# A nanobody against a bacterial nuclear transport factor 2 family protein

The starting design is a nanobody (VHH) of 125 residues, modelled against a bacterial protein of the nuclear transport factor 2 family, or possibly one domain of it.

Target sequence: MQPEEIRAIIKQAGDAWVKEDAEAFASLFGQEGEFIVPGNRWVGRDTIRDVAEGFFKSYSNIKVEIKQIIIEGDRAAVEWYWEDREDATNRLNRADDAIVIEFKNDQIVRFREYIDTQTWGG

Starting nanobody: EVQLVESGGGLVQPGGSLRLSCAASGFTIRYAVIAWFRQAPGKEREGVSGIDPFDGTTYYADSVKGRFTISSDNAKNTVYLQMNSLRPEDTAVYYCARADGHVDDYLDPDEYDYWGKGTLVTVSS

Here is the predicted structure of the unmutated complex.
Amino acid sequence: MQPEEIRAIIKQAGDAWVKEDAEAFASLFGQEGEFIVPGNRWVGRDTIRDVAEGFFKSYSNIKVEIKQIIIEGDRAAVEWYWEDREDATNRLNRADDAIVIEFKNDQIVRFREYIDTQTWGG
Amino acid sequence: EVQLVESGGGLVQPGGSLRLSCAASGFTIRYAVIAWFRQAPGKEREGVSGIDPFDGTTYYADSVKGRFTISSDNAKNTVYLQMNSLRPEDTAVYYCARADGHVDDYLDPDEYDYWGKGTLVTVSS
């Protein structure tokens, strides 16, 4: 893939979270794509869509700021800033994320998030 | 190191209430599936309730629906089980457990890879 295509998909992923658009996020993945966070892993486009839909039922006011994208072939590393609000408590959550992304056939096959747990919850 | 530490067990009269806590360390519960299991003497371990804090999903065994409530506090990295209207048949060691991935059956112990040591709940007059 060309670097500009990779950057566009990464921006679309961030925008999907900000717009609370689970289908837009899931559509970036291959049919057997992996979405990985600390302590959990989801496989397949339909599962990823359902997980994102569930997240949006409990969390809102999502902000994403892409700080850096490093690209090597069909792989990327992304640093982005994340904010959300827990609807039940009105608690604001902030995190610094590093994301390692693998691409195949112009689709995400692996989207692995490393989340700084020291900034989590507080 | 992943750790799960249960607390809040004790002796309670029928009809009483207890709140169990599961304090997690070595991971953040926001992204993990956490469940409560229980084991009475001479019986197999059975699922009680499960929660996925990421998407807000909760599950309950039929025997506890309407009496027990599972919840999470992501800031304290802790899952709770509020047990109301307790019965003698609720007497058991209660365990919390964490799954390492997607869970198809929240109440199946084979889906869970990390376990606490348990806390004893005794319901008797």
């Amino acid at each position: 893939m060309q670097p500009e295509e990779i950057r566009a998909i990464i921006k679309q992923a961030g925008d999907a979270w900000v717009k609370e658009d689970a289908e837009a996020f899931a559509s970036l993945f291959g049919q057997e794509g992996e979405f990985i966070v600390p302590g959990n892993r989801w496989v397949g486009r339909d599962t990823i869509r359902d997980v994102a839909e569930g997240f949006f039922k409990s969390y809102s006011n999502i902000k994403v700021e892409i700080k850096q994208i490093i690209i090597e072939g069909d792989r990327a590393a992304v640093e982005w800033y994340w904010e959300d609000r827990e609807d039940a408590t009105n608690r604001l959550n902030r995190a610094d994320d590093a994301i390692v992304i693998e691409f195949k056939n112009d689709q995400i096959v692996r989207f692995r998030e490393y989340i700084d747990t020291q900034t989590w919850g507080g | 190191e992943v750790q799960l530490v249960e607390s809040g067990g004790g002796l309670v009269q029928p009809g009483g209430s207890l709140r169990l806590s599961c304090a997690a360390s070595g991971f953040t519960i926001r992204y993990a599936v956490i469940a409560w299991f229980r084991q009475a003497p001479g019986k197999e371990r059975e699922g009680v309730s499960g929660i996925d804090p990421f998407d807000g999903t909760t599950y309950y065994a039929d025997s506890v629906k309407g009496r027990f409530t599972i919840s999470s506090d992501n800031a304290k990295n802790t899952v709770y089980l509020q047990m109301n209207s307790l019965r003698p048949e609720d007497t058991a060691v209660y365990y919390c457990a964490r799954a390492d991935g997607h869970v198809d059956d929240y109440l199946d112990p084979d889906e869970y890879d990390y376990w606490g040591k348990g806390t004893l709940v005794t319901v008797s007059s």

Numbering runs sequentially along each chain, without an antibody scheme. However plausible they look, all structures and binding effects here are predictions, not measurements.

In CDR1, the binder's R30 lies against the target's F55, Y59 and W120 and forms a salt bridge with D84, while the binder's Y31 rests on the target's V37, P38 and I115. In CDR2, F54 covers the target's W42, V51 and F55. In CDR3, H102 meets the target's N40 and W42, and the nanobody's framework reaches the target's Y59, E86 and R91.

A script chooses the substitutions. Each variant is made from, and compared with, the best design so far, called the current lead.

## The CDR2 and CDR3 contacts

Q: What happens with D52G and F54G in CDR2?

A: The variant ranks worse and has no reliable pose. The binder's D52 only grazes the target's N40, but its F54 covers a hydrophobic patch of the target's W42, V51 and F55. Losing that ring is a plausible cost, though two glycines could also loosen the loop.

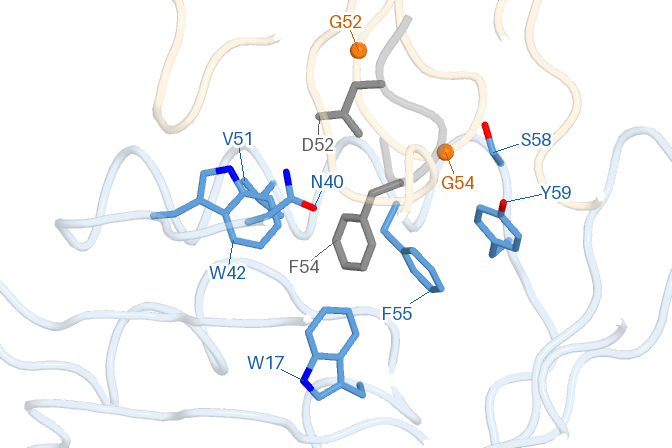
F54G and D52G near the target's N40, W42, V51 and F55, with old side chains gray, new ones orange and target residues blue. Each close-up shows one of several predicted models, with close polar atoms joined by dashes; the text counts only contacts that most of the models share.

Q: How do D55L and G56A fare in the same loop?

A: They rank worse. In the lead, the binder's D55 sits against the target's helix at G54, and the binder's G56 brushes the target's S58. The variant cannot be placed confidently; a lost charge or a stiffer turn might be responsible.

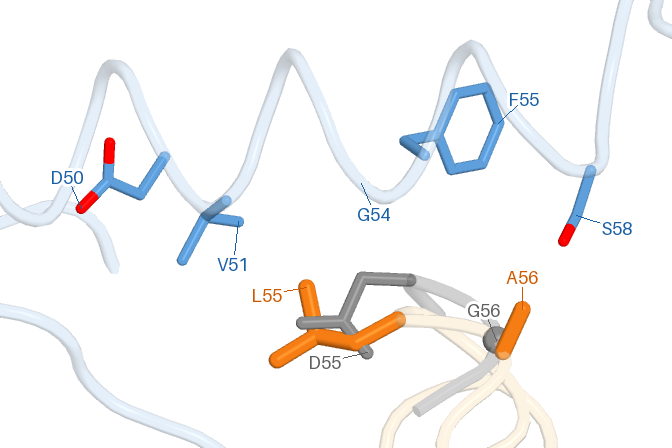
D55L and G56A beside the target's V51, G54, F55 and S58.

Q: What about G101D and H102V in CDR3?

A: This pair ranks worse, with an uncertain pose. The binder's G101 skims the target's G39, N40 and R41, while its H102 lies on the target's W42 and makes a backbone hydrogen bond to N40. Valine lacks histidine's flat ring, which may matter beside tryptophan.

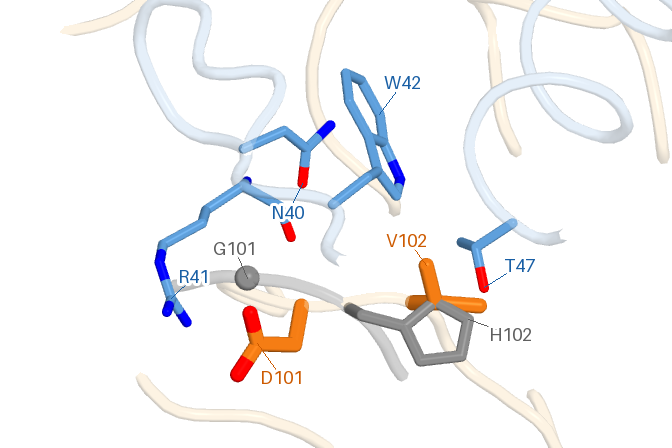
H102V and G101D with the target's N40, R41, W42 and T47.

Q: And P53I in CDR2 with H102I in CDR3?

A: The ranking is worse, and no dependable pose emerges. The binder's P53 hydrogen-bonds to the target's Y59 through its backbone, and its H102 does likewise to N40. Isoleucine could make such bonds too, so its branched bulk may be the difficulty.

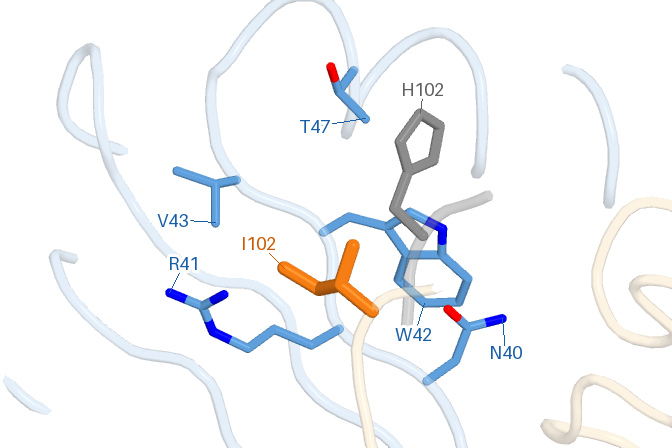
H102I near the target's N40, R41 and W42.

## CDR1 and its neighbouring loops

Q: What comes of R30K in CDR1 with D100G in CDR3?

A: The variant ranks worse and its placement is unresolved. Lysine keeps the charge with which the binder's R30 pairs with the target's D84, but lacks the flat guanidinium group that suits aromatic neighbours. The binder's D100 has no lasting target contact, though glycine could alter its loop.

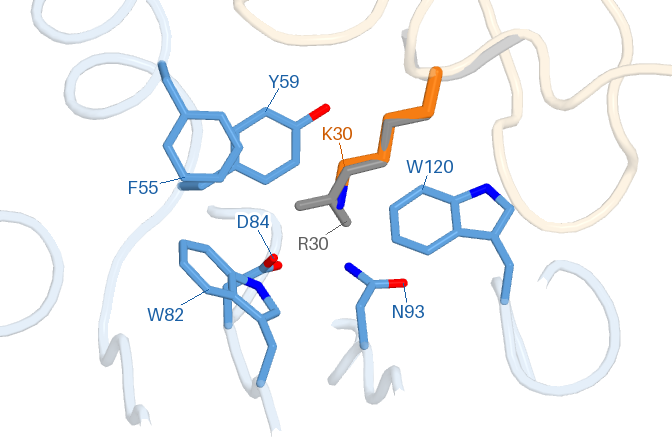
R30K, laid onto the earlier design's pose, among the target's F55, Y59, D84 and W120.

Q: How does R30A do alongside G101N in CDR3?

A: It ranks worse, without a trustworthy pose. Alanine has neither the charge nor the reach of the binder's R30 for the target's D84, F55 and Y59. Asparagine also adds bulk where the binder's G101 passes the target, so the cause is unsettled.

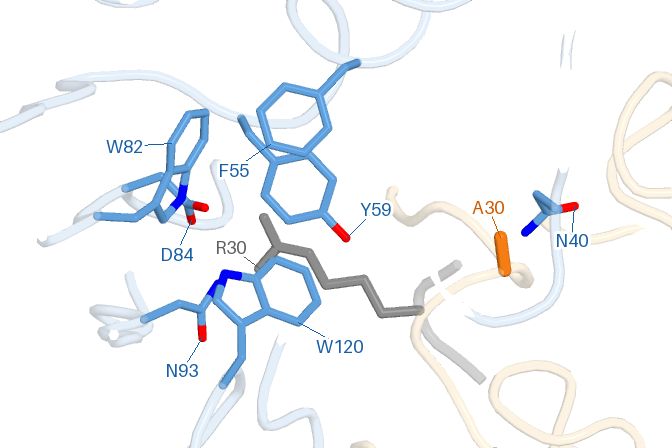
R30A near the target's F55, Y59, D84 and W120.

Q: Where do R30I and P53V leave the design?

A: It ranks worse, and the model finds no convincing arrangement. Isoleucine is hydrophobic but cannot replace the salt bridge from the binder's R30 to the target's D84. Valine meanwhile removes proline's backbone constraint beside the target's Y59.

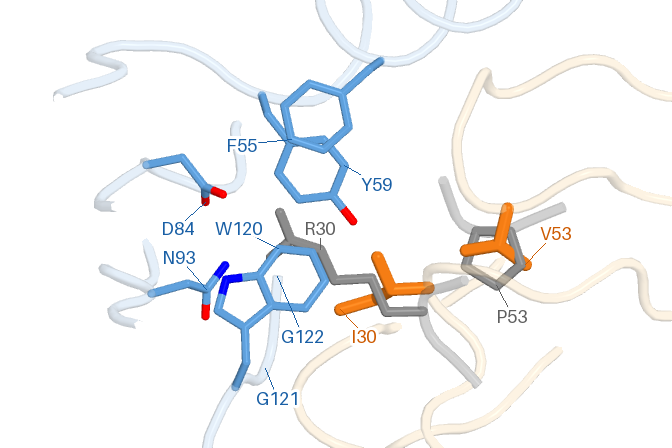
R30I and P53V with the target's F55, Y59, D84 and W120.

Q: What is the effect of Y31G in CDR1 with D100Q in CDR3?

A: A worse ranking, with the pose in doubt. Glycine removes the ring that the binder's Y31 lays on the target's V37, P38 and I115. That seems the likelier cost, since the binder's D100 makes no stable contact, but the two are not separated.

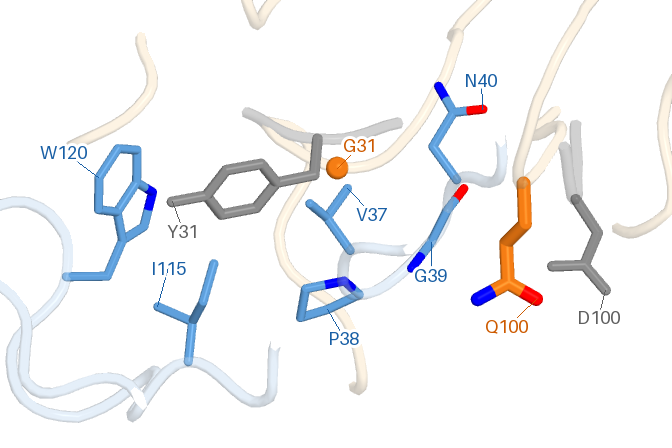
Y31G and D100Q, laid onto the earlier design's pose, near the target's V37, P38 and I115.

Q: What if Y31N is combined with P53M?

A: The combination ranks worse and does not dock reliably. Asparagine is smaller and more polar than tyrosine, probably a poor match for the target's V37 and I115. Methionine also puts a long side chain where the binder's P53 meets the target's Y59.

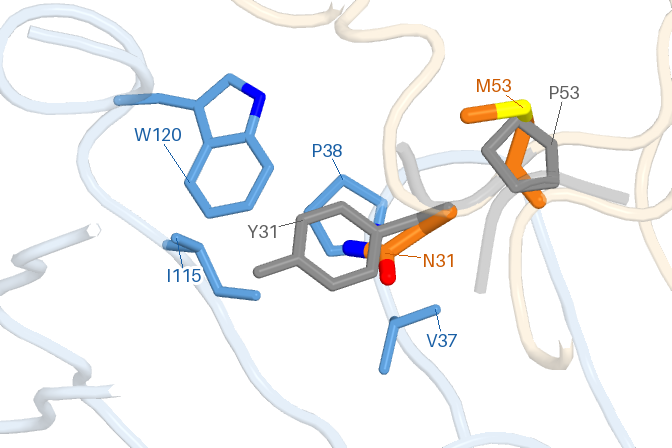
Y31N and P53M, laid onto the earlier design's pose, with the target's V37, P38, I115 and W120.

## Along the target's N40 to W42 strand and nearby helix

Q: How do G101L and H102D perform in CDR3?

A: They rank worse, leaving no clear pose. Leucine puts a hydrophobic group near the target's polar N40 and R41, and aspartate replaces the ring against its W42 with a negative charge. Either could be a mismatch.

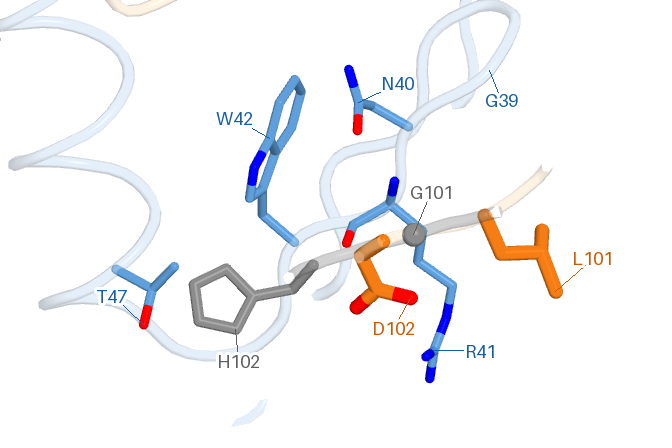
H102D and G101L beside the target's G39, N40, R41 and W42.

Q: What follows from T28D in CDR1 and D55V in CDR2?

A: The variant ranks worse. In the lead, the binder's T28 touches the target's T117, and the binder's D55 touches the target's G54. One site gains a charge and the other loses one, but with no settled pose the contacts offer no explanation.

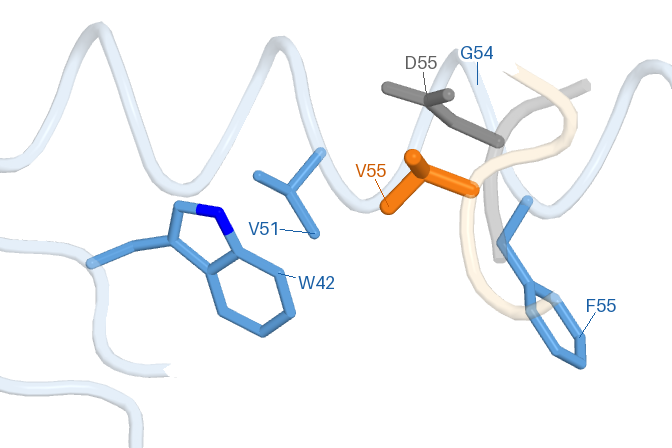
D55V near the target's W42, V51, G54 and F55.

Q: How does CDR2 respond to D52L and P53S?

A: The variant ranks far better and becomes the current lead, carrying both substitutions forward. The binder's L52 only grazes the target's N40 and W42, and its S53 keeps the backbone hydrogen bond to the target's Y59. The framework's D73 actually loses its salt bridge to the target's R91.

These contacts do not explain so large a gain. Removing a charge near the target's W42 may help, as may a small, more flexible residue in place of proline.

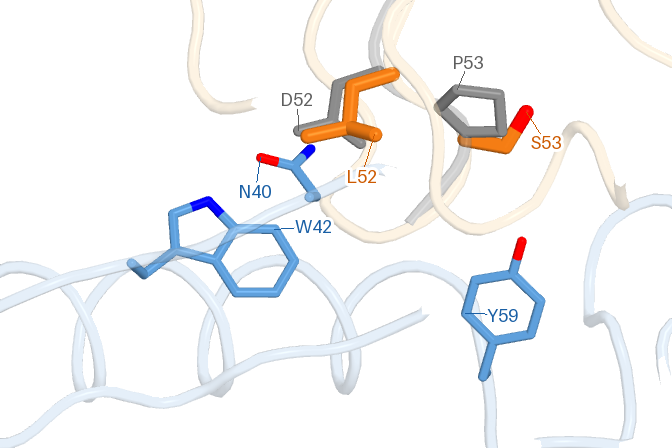
P53S and D52L with the target's N40, W42 and Y59.

Q: What do G101E and D113A do in CDR3?

A: They rank better, and both pass into the new lead. Where glycine hardly reached the target, the binder's E101 lies along the target's R41 and forms a salt bridge with it. The binder's H102 also gains a backbone-to-backbone hydrogen bond with that arginine. Binder position 113 has no persistent contact before or after, so glutamate is the likelier contributor, though it is not tested alone.

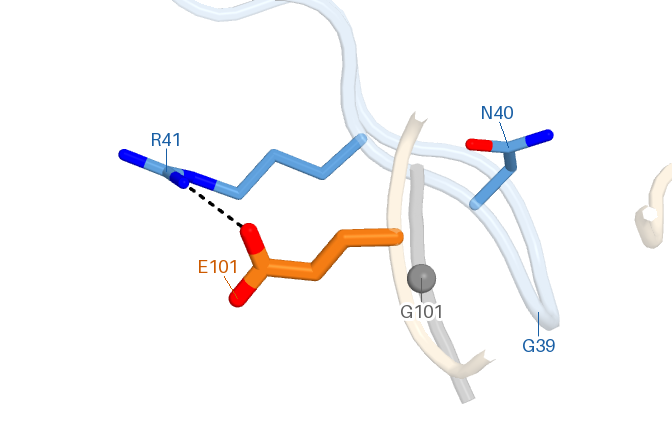
G101E beside the target's G39, N40 and R41.

Q: What is the result of S53L with H102T?

A: The design ranks worse. The binder's L53 loses serine's backbone hydrogen bond to the target's Y59, and the framework's N74 loses its bond to that tyrosine too. The binder's T102 stays against the target's W42 and hydrogen-bonds to N40, W42 and the R41 backbone, but lacks histidine's contact with T47. These polar contacts, and a new one between the binder's R30 and the target's N93, apparently do not offset the losses.

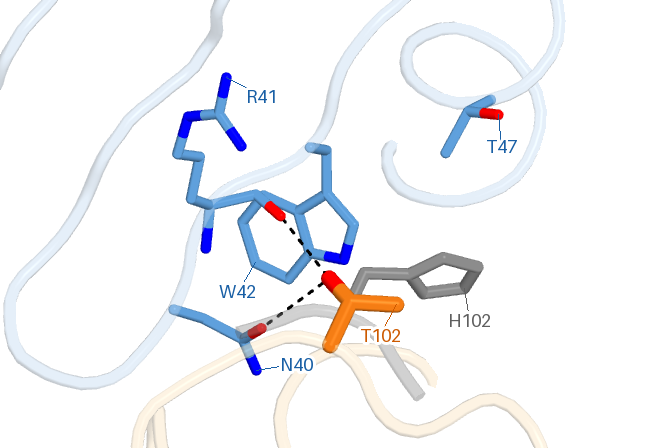
H102T with the target's N40, R41, W42 and T47.

## The loops around the target's G39 and N40

Q: How do Y31S in CDR1 and R98H in CDR3 compare with the lead?

A: They rank worse. The binder's S31 keeps tyrosine's contact with the target's V37 and backbone bond to N40, and adds a hydrogen bond to the P38 backbone, but no longer reaches I115. The binder's A32 now rests on the target's G39, which H98, like R98, only brushes. Lost hydrophobic coverage may outweigh the additions.

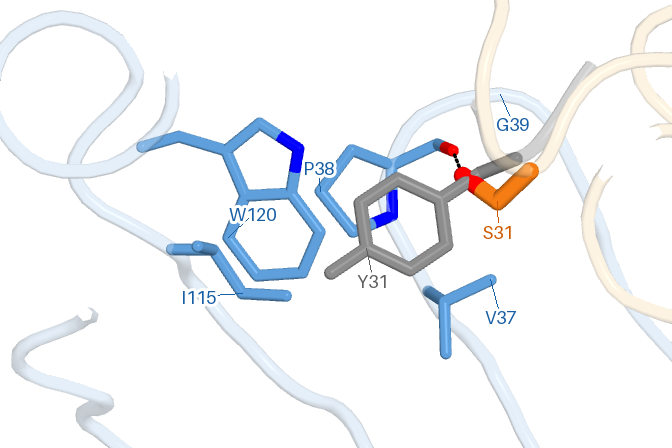
Y31S near the target's V37, P38, G39 and I115.

Q: And R30S with A32P in CDR1?

A: This variant ranks far worse and has no credible pose. Serine cannot reproduce arginine's salt bridge to the target's D84 or its coverage of F55 and Y59. Proline may also distort the loop where the binder's A32 skirts the target's G39 and N40.

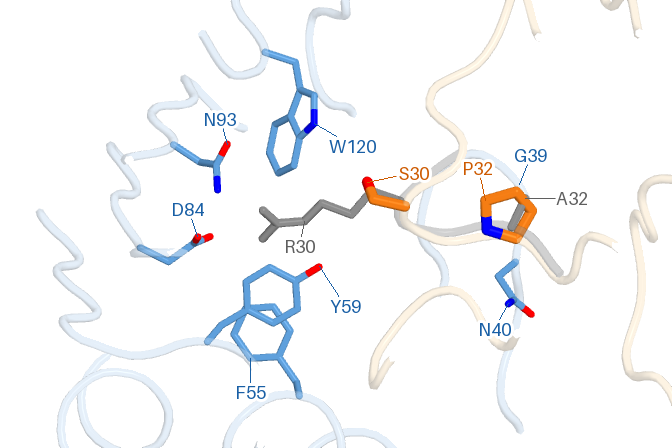
R30S and A32P, laid onto the earlier design's pose, with the target's G39, N40, F55, Y59 and D84.

Q: What happens when L52N in CDR2 joins R98A in CDR3?

A: The ranking is far worse. The binder's N52 grazes the target's N40 and W42 as leucine does, and its A98 loses arginine's faint contact with G39. The larger changes lie elsewhere: the binder's E101 loses its salt bridge to the target's R41, and H102 its backbone bonds to N40 and R41, although the binder's F54 gains contact with the target's F35. Either substituted residue may have been helping to position CDR3.

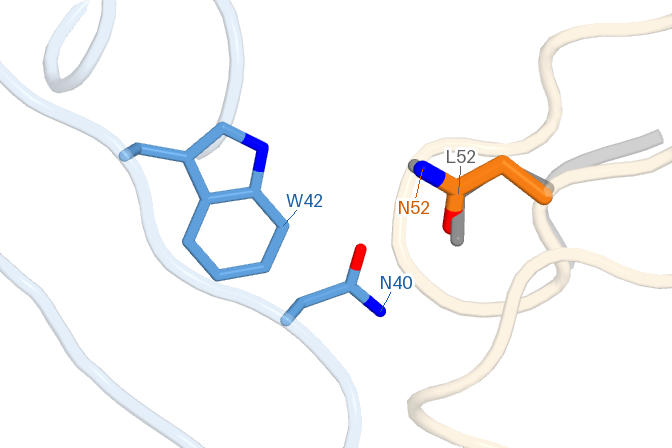
L52N beside the target's N40 and W42.

Q: What about D55V in CDR2 with E101G in CDR3?

A: The pair ranks far worse. The binder's V55 sits against the target's V51 and G54 just as aspartate does, but its G101 gives up the packing and salt bridge with the target's R41. That supports a role for glutamate, though valine may share the cost.

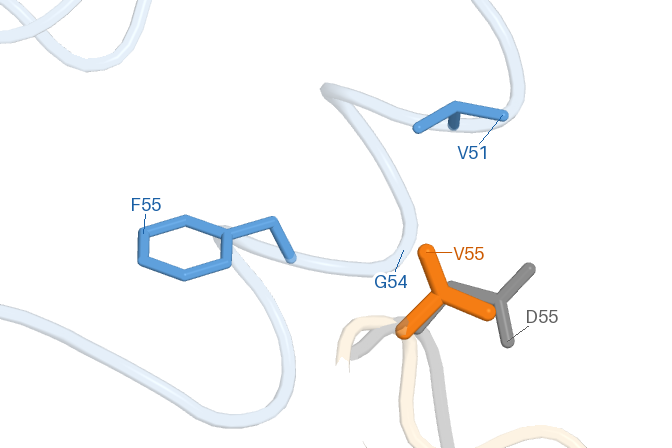
D55V with the target's V51, G54 and F55.

## What the target wants from a binder

The best design overall carries D52L, P53S, G101E and D113A. It ranks far better than the start, and its predicted interface is moderately confident.

Final nanobody: EVQLVESGGGLVQPGGSLRLSCAASGFTIRYAVIAWFRQAPGKEREGVSGILSFDGTTYYADSVKGRFTISSDNAKNTVYLQMNSLRPEDTAVYYCARADEHVDDYLDPDEYAYWGKGTLVTVSS

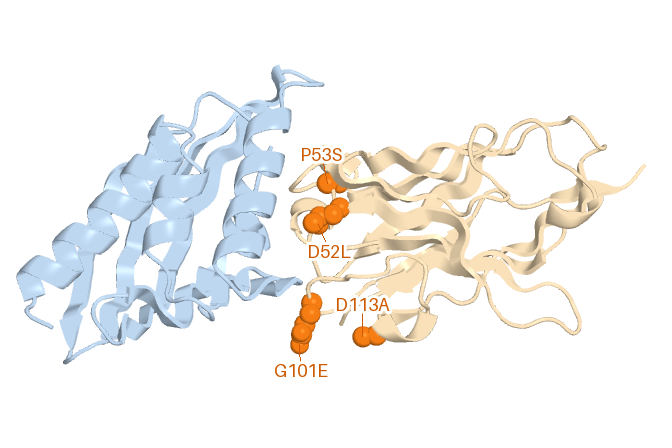
The whole final complex, with the target pale blue, the binder pale orange and side chains that differ from the start as orange spheres.

Because substitutions come in pairs, the preferences at single positions are inferences. In CDR1, the predictions favor arginine at 30, joining the target's D84 to its aromatic F55 and Y59, and tyrosine at 31, covering the target's V37 and I115.

In CDR2, they favor leucine at 52 together with serine at 53, whose backbone bonds to the target's Y59. An aromatic ring at 54 suits the target's W42, V51 and F55, and aspartate remains the choice at 55. The framework's N74 adds hydrogen bonds to the target's Y59 and E86.

In CDR3, they favor glutamate at 101 for the target's R41, and histidine at 102, with its ring against the target's W42 and T47 and its backbone bonded to N40 and R41.

The predictions argue against replacing the binder's R30, shrinking its rings at 31, 54 or 102, putting large hydrophobic residues at 53, or making 55 hydrophobic. Even the lightly touching binder positions 52 and 98 deserve care, since changing them together disrupts the modelled hold on the target's N40 and R41.